A helical minibinder against thymidylate kinase

The starting design is a 63-residue minibinder that lays two helices against thymidylate kinase from Campylobacterales.

Target: MYIVFEGIDTVGKSTQIERIAKNFPDAIVTKEPGGTPLGKKIRKIVLDEGGIQPRSEILLFLADRAEHTESLIRPNLDKMILSDRSFISGIAYAHVHEKIEIEKLLELNRFATDSIFPDRIVLFTIDETTLKSRLGSKTSDAIEVRGIDYMMQVQQTMIDIVDSLGIDHIKIDAKLPIDEITQKIINYIKQG

Starting binder: EPMTPDELFFQFRIMRYQLRELLRELRQNPDADSEETRRLRAEIRELRRILRELMREYEEAEE

The two are predicted to dock like this:
Amino acid sequence: MYIVFEGIDTVGKSTQIERIAKNFPDAIVTKEPGGTPLGKKIRKIVLDEGGIQPRSEILLFLADRAEHTESLIRPNLDKMILSDRSFISGIAYAHVHEKIEIEKLLELNRFATDSIFPDRIVLFTIDETTLKSRLGSKTSDAIEVRGIDYMMQVQQTMIDIVDSLGIDHIKIDAKLPIDEITQKIINYIKQG
Amino acid sequence: EPMTPDELFFQFRIMRYQLRELLRELRQNPDADSEETRRLRAEIRELRRILRELMREYEEAEE
């Protein structure tokens, strides 16, 4: 069972994956980008402050996803796979940043993954007030406002994608207590 | 609470995107001495500082 965990930063995704993995000790825990040796090199290239054009960056993330899919996901589809992010993150960020049509990004991702998609999606959501509270203010008000606005746009794009795909999913309110979230996800995974 | 390498990576991408947008806005502002231009320049300087700090934190977190 190939399960992906999606959501913007600060929603507690990595914490929940760790807690869920303890309940499924044979599960494979992985992530995108950087879930392979090639993917780790790709992450370093992308972290260049200004050296990579946006379309090149998108293609590098697709290469990371292609490598991750063929080297780890495909060989283990008979097992439980818990992935921190997937093609949904890739599409949402690219759409918000570069205004590229979601359908075009989906087509590119169908190629990159050889149409291997998750069986289930766990999508974390957070309201703007809670997001602002969790980020803390280390920047000017203007930078904080722009950053929150971008993160909320990315989240809305993730929601729109997940609502349109027809893939089995659950939406999780990140404000809920940590133990309640864990139990909801475990119940979701076990129900079938 | 310190950010993980993954959190630092995605925060870097968001801040870099903001920097790119502000630089575009600055190029479109014809009045170099306006209050708006001064605010844009201040925000750009702050974003560059934040990006340098995020990269430093990322390199430290990978050790």

On the first helix, F9 rests in a largely hydrophobic target patch, F10 lies against target P33, R85 and Y93, and R13 and R16 pair with target E57. The second helix reaches target S140, I143 and L47. All structures and outcomes here are computed predictions, not laboratory measurements. Each mutant alters the incumbent, the best binder so far.

1. What does F9->G do to binding? It is predicted to impair it. The ring lies against target P33, R43, V46, L47 and F61, whereas glycine only grazes target D9. The binder shifts, and its D6 loses salt bridges to target K31 and R43, suggesting that the ring anchors this end.

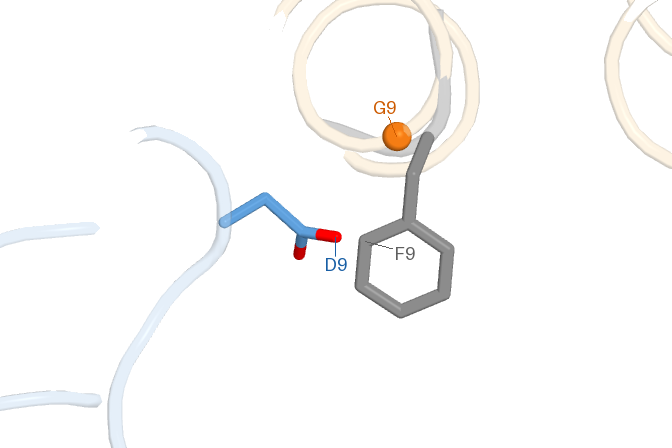
F9->G near target D9, with the old binder overlaid on the new pose, the old side chain gray, the new residue orange and the target blue. These views use one predicted model apiece and draw its polar contacts as dashes; the text follows the consensus of the predictions, so the two can differ.

2. Would F10->K/M15->I make the binder better? Probably not; predicted binding is far worse. Lysine gives up target P33 and Y93 and brings a positive charge near target K13 and R85, where repulsion is plausible. Residue 15 only brushes target I143 either way, so suspicion falls mainly on lysine.

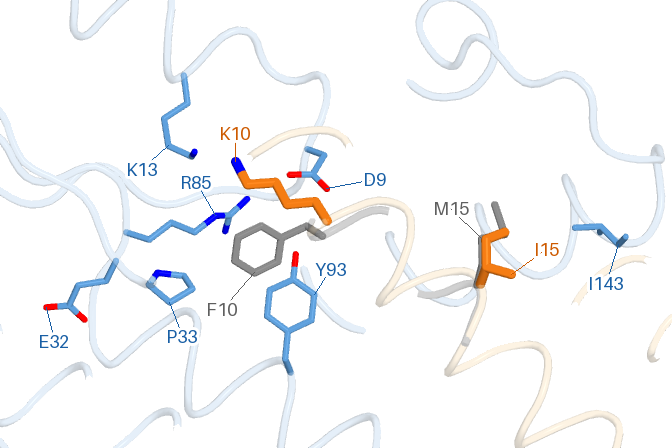
F10->K/M15->I with target K13, P33, R85, Y93 and I143.

3. Does F10->W/E43->V reduce affinity? No, predicted affinity increases, and this becomes the incumbent. Tryptophan keeps phenylalanine's partners and adds target D9, while valine trades a salt bridge with target R146 for contact with target I143. The broader ring, the new hydrophobic contact or both could be responsible.

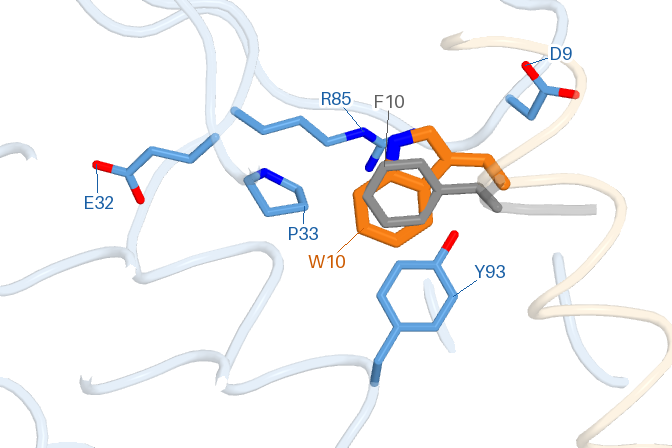
F10->W among target D9, P33, R85 and Y93.

4. Is L22->A likely to harm binding? No, it is predicted to be neutral, and the incumbent stays. Alanine scarcely reaches target R146, which leucine leans on, and binder M15 and V43 lose touch with target I143 as binder I14 gains target D9. Leucine's bulk appears dispensable.

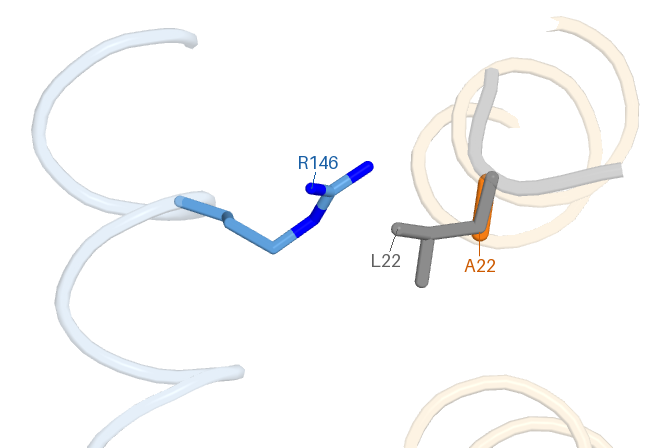
L22->A beside target R146.

5. Can you tell whether F9->Y/Y17->M improves or worsens binding? It worsens it, in the prediction. Tyrosine retains the partners of F9, and methionine keeps target H97 while adding target Y150, so the contacts do not explain the decline. A hydroxyl in a greasy patch might be costly, as might losing the ring at 17.

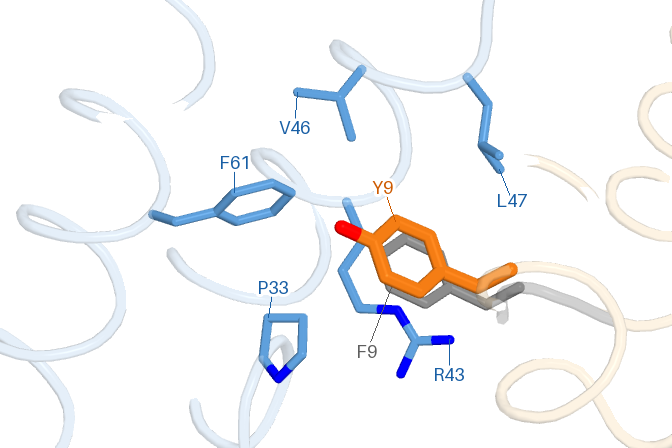
F9->Y among target P33, R43, V46, L47 and F61.

6. What happens to binding with W10->Q/R20->K? Modelled binding weakens. Glutamine keeps target D9 but leaves target P33, R85 and Y93. Lysine loses arginine's salt bridge to target E57 and merely skims target I52. Either loss could matter.

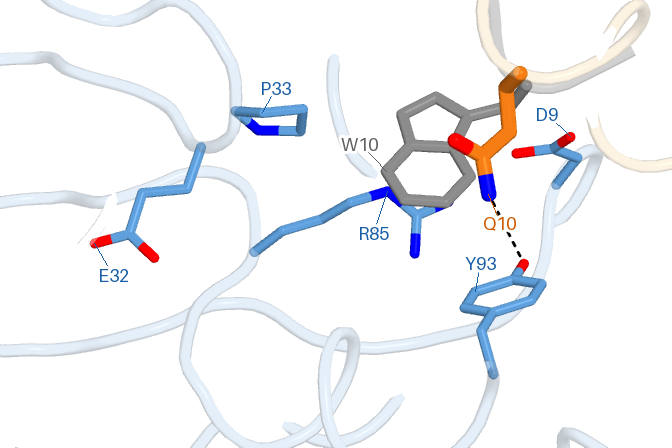
W10->Q with target D9, P33, R85 and Y93.

7. Would Y17->F give a better binder? Probably not; predicted binding looks unchanged, so tyrosine stays. Phenylalanine still meets target H97 and adds target Y150, while binder Q18 gains a hydrogen bond to the backbone of target I143. The hydroxyl seems unnecessary, and the extra contacts bring no evident benefit.

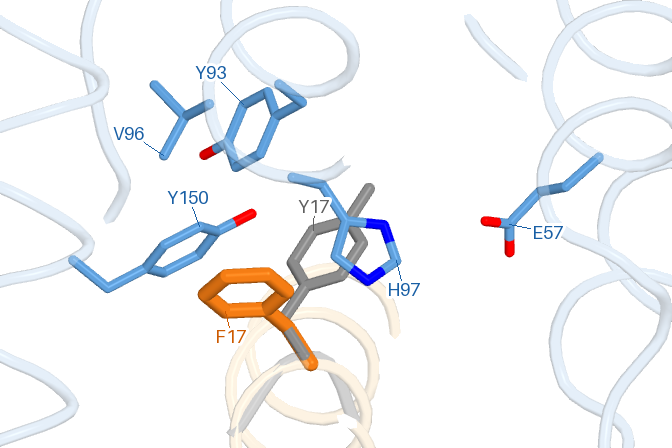
Y17->F near target V96, H97 and Y150.

8. Does I14->K lower affinity for the target? No, computed affinity rises, and the lysine is carried forward. Isoleucine touches target M151; lysine touches both that residue and target Y150. Its long hydrocarbon stem probably supplies the reach, a reminder that charged side chains can also pack.

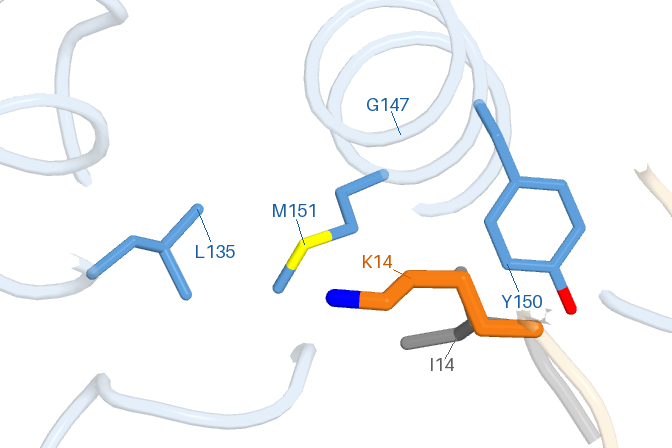
I14->K with target L135, G147, Y150 and M151.

9. Is V43->Q likely to be harmful? No, the prediction is neutral, and valine stays. Both side chains rest on target I143, although binder M15 loses its contact there. This position apparently accepts a polar, uncharged residue as readily as a small hydrophobic one.

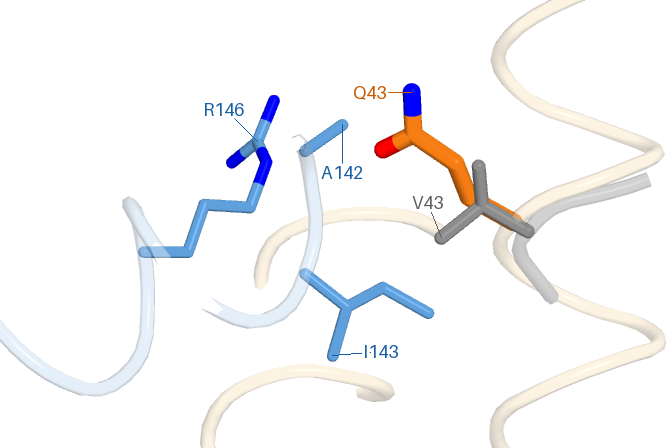
V43->Q beside target A142, I143 and R146.

10. Does R52->K/E62->I improve binding or worsen it? Neither; modelled binding holds about level, and the incumbent stands. R52 only grazes target E49, while E62 forms a salt bridge with target R43. Neither replacement keeps a lasting contact, which suggests that this bridge near the binder's end contributes little.

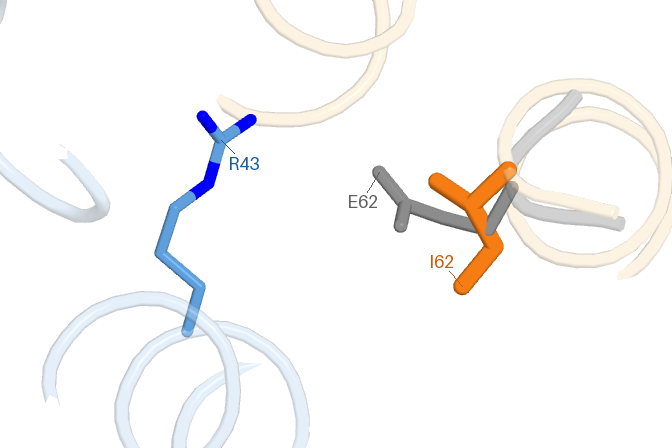
E62->I with target R43.

11. What does R20->Y/I50->T do to binding? It is expected to impair it. In the incumbent, R20 pairs with target E98, whereas tyrosine only skirts the target loop from E49 to I52. Residue 50 makes marginal contact before and after, so the lost charge pair is the likelier cause, though it is not isolated.

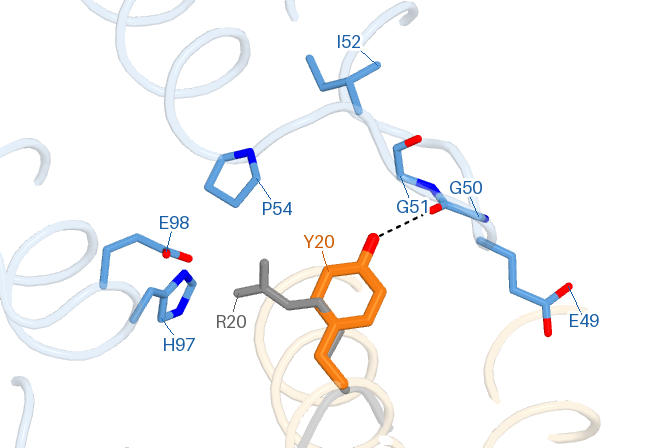
R20->Y with target E98 and the target loop from E49 to I52.

12. Would Q18->Y/R48->L be an improvement? Probably not; predicted binding is worse. Tyrosine keeps target R146 and adds target I143, but leucine forfeits arginine's salt bridge to target E49 and finds no stable partner. The lost bridge may outweigh the added packing, or the ring may fit poorly.

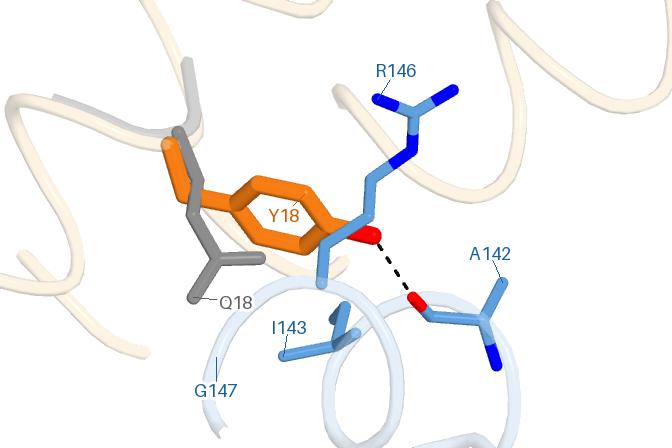
Q18->Y near target I143 and R146.

13. Does E46->Y/L47->Y reduce affinity? Yes, predicted affinity falls. Both positions still touch target I143, but glutamate's hydrogen bonds to the backbone and side chain of target S140 disappear, and binder M15 loses target I143. Two bulky rings seem a poor exchange for that polar grip on the loop.

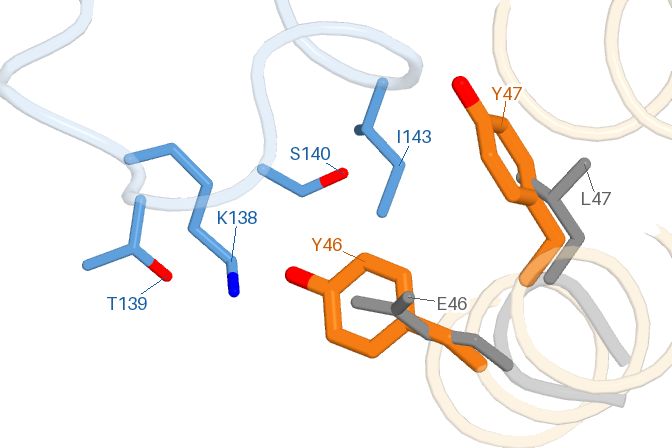
E46->Y/L47->Y along target T139, S140 and I143.

14. Is Y17->F/Q18->I likely to hurt binding? No, it is predicted to help, and this becomes the incumbent. Residue 17 keeps target H97 and Y150, residue 18 keeps target R146, and binder V43 gains target A142. Since Y17->F alone is neutral in an earlier background, isoleucine against the arginine's hydrocarbon stem is a plausible source of the gain, though the two may cooperate.

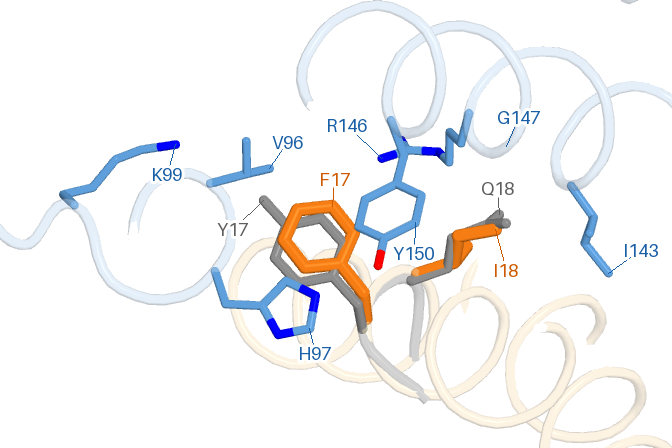
Y17->F/Q18->I with target H97, I143, R146 and Y150.

15. Can you say whether W10->Y strengthens or weakens binding? Neither; it looks neutral in the prediction, and tryptophan stays. Tyrosine holds target D9, R85 and Y93 but releases target P33. Nearby, binder R13 gains target H97, and binder R16 loses a hydrogen bond to the backbone of target D48. Another aromatic ring seems to serve about as well.

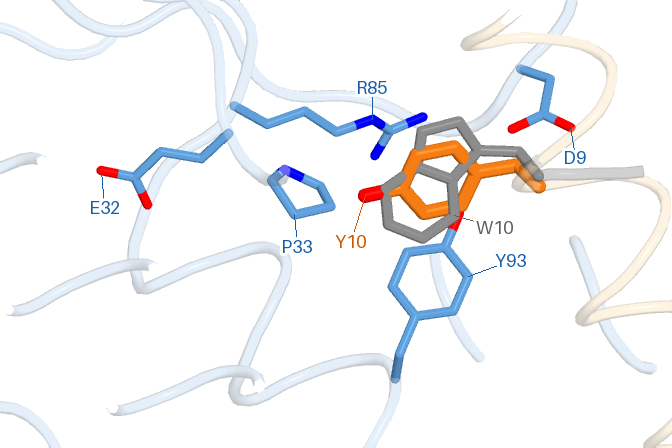
W10->Y among target D9, P33, R85 and Y93.

16. What effect does E21->Q/L22->A have? It leaves predicted binding essentially unchanged and is not kept. Glutamine hydrogen-bonds to target R146, which glutamate hardly reaches, while alanine gives up most of leucine's contact there. Binder F12 loses target E49, and binder V43 loses target A142 and I143. As with L22->A alone, some lost packing seems tolerable.

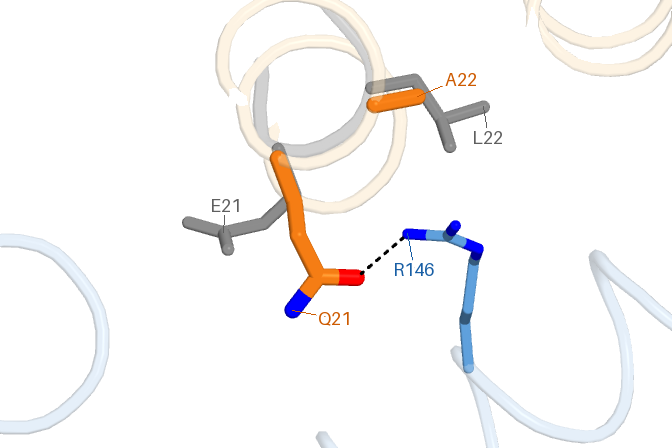
E21->Q/L22->A beside target R146.

The best design overall is mutant 14, which carries F10->W/I14->K/Y17->F/Q18->I/E43->V. Its interface is modelled with confidence, and its predicted binding is far better than the starting design's.

Final binder: EPMTPDELFWQFRKMRFILRELLRELRQNPDADSEETRRLRAVIRELRRILRELMREYEEAEE

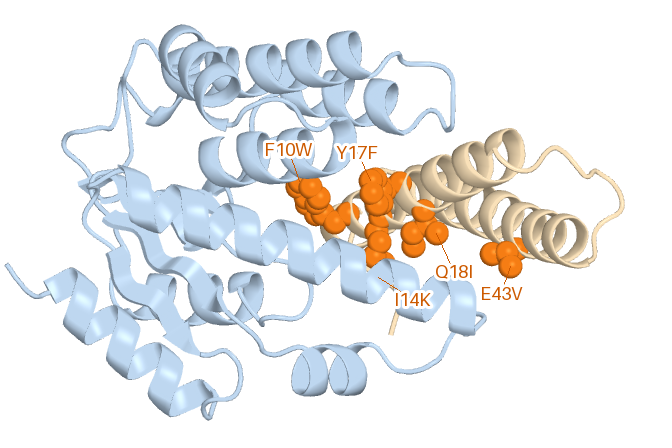
The final complex, with the target pale blue, the binder pale orange and side chains that differ from the start as orange spheres.

So what does this target want? On the binder's first helix, the predictions favor phenylalanine at 9 for the patch around target V46, L47 and F61, and tryptophan or tyrosine at 10 against target R85 and Y93. They favor lysine at 14, reaching target Y150 and M151, and phenylalanine at 17 together with isoleucine at 18. On the second helix, valine or glutamine at 43 suits target I143.

Around this packing, the favored design keeps its polar links: R13 and R16 to target E57, E46 to target S140, and R48 to target E49. Arginine at 20 also seems worth keeping, although its partner varies between models, while binder positions 21, 22, 52 and 62 look tolerant. The predictions argue against removing the ring at 9. Less certainly, because these substitutions come in pairs, they also discourage lysine or glutamine at 10 and trading the charged residues at 20, 46 and 48 for uncharged bulk.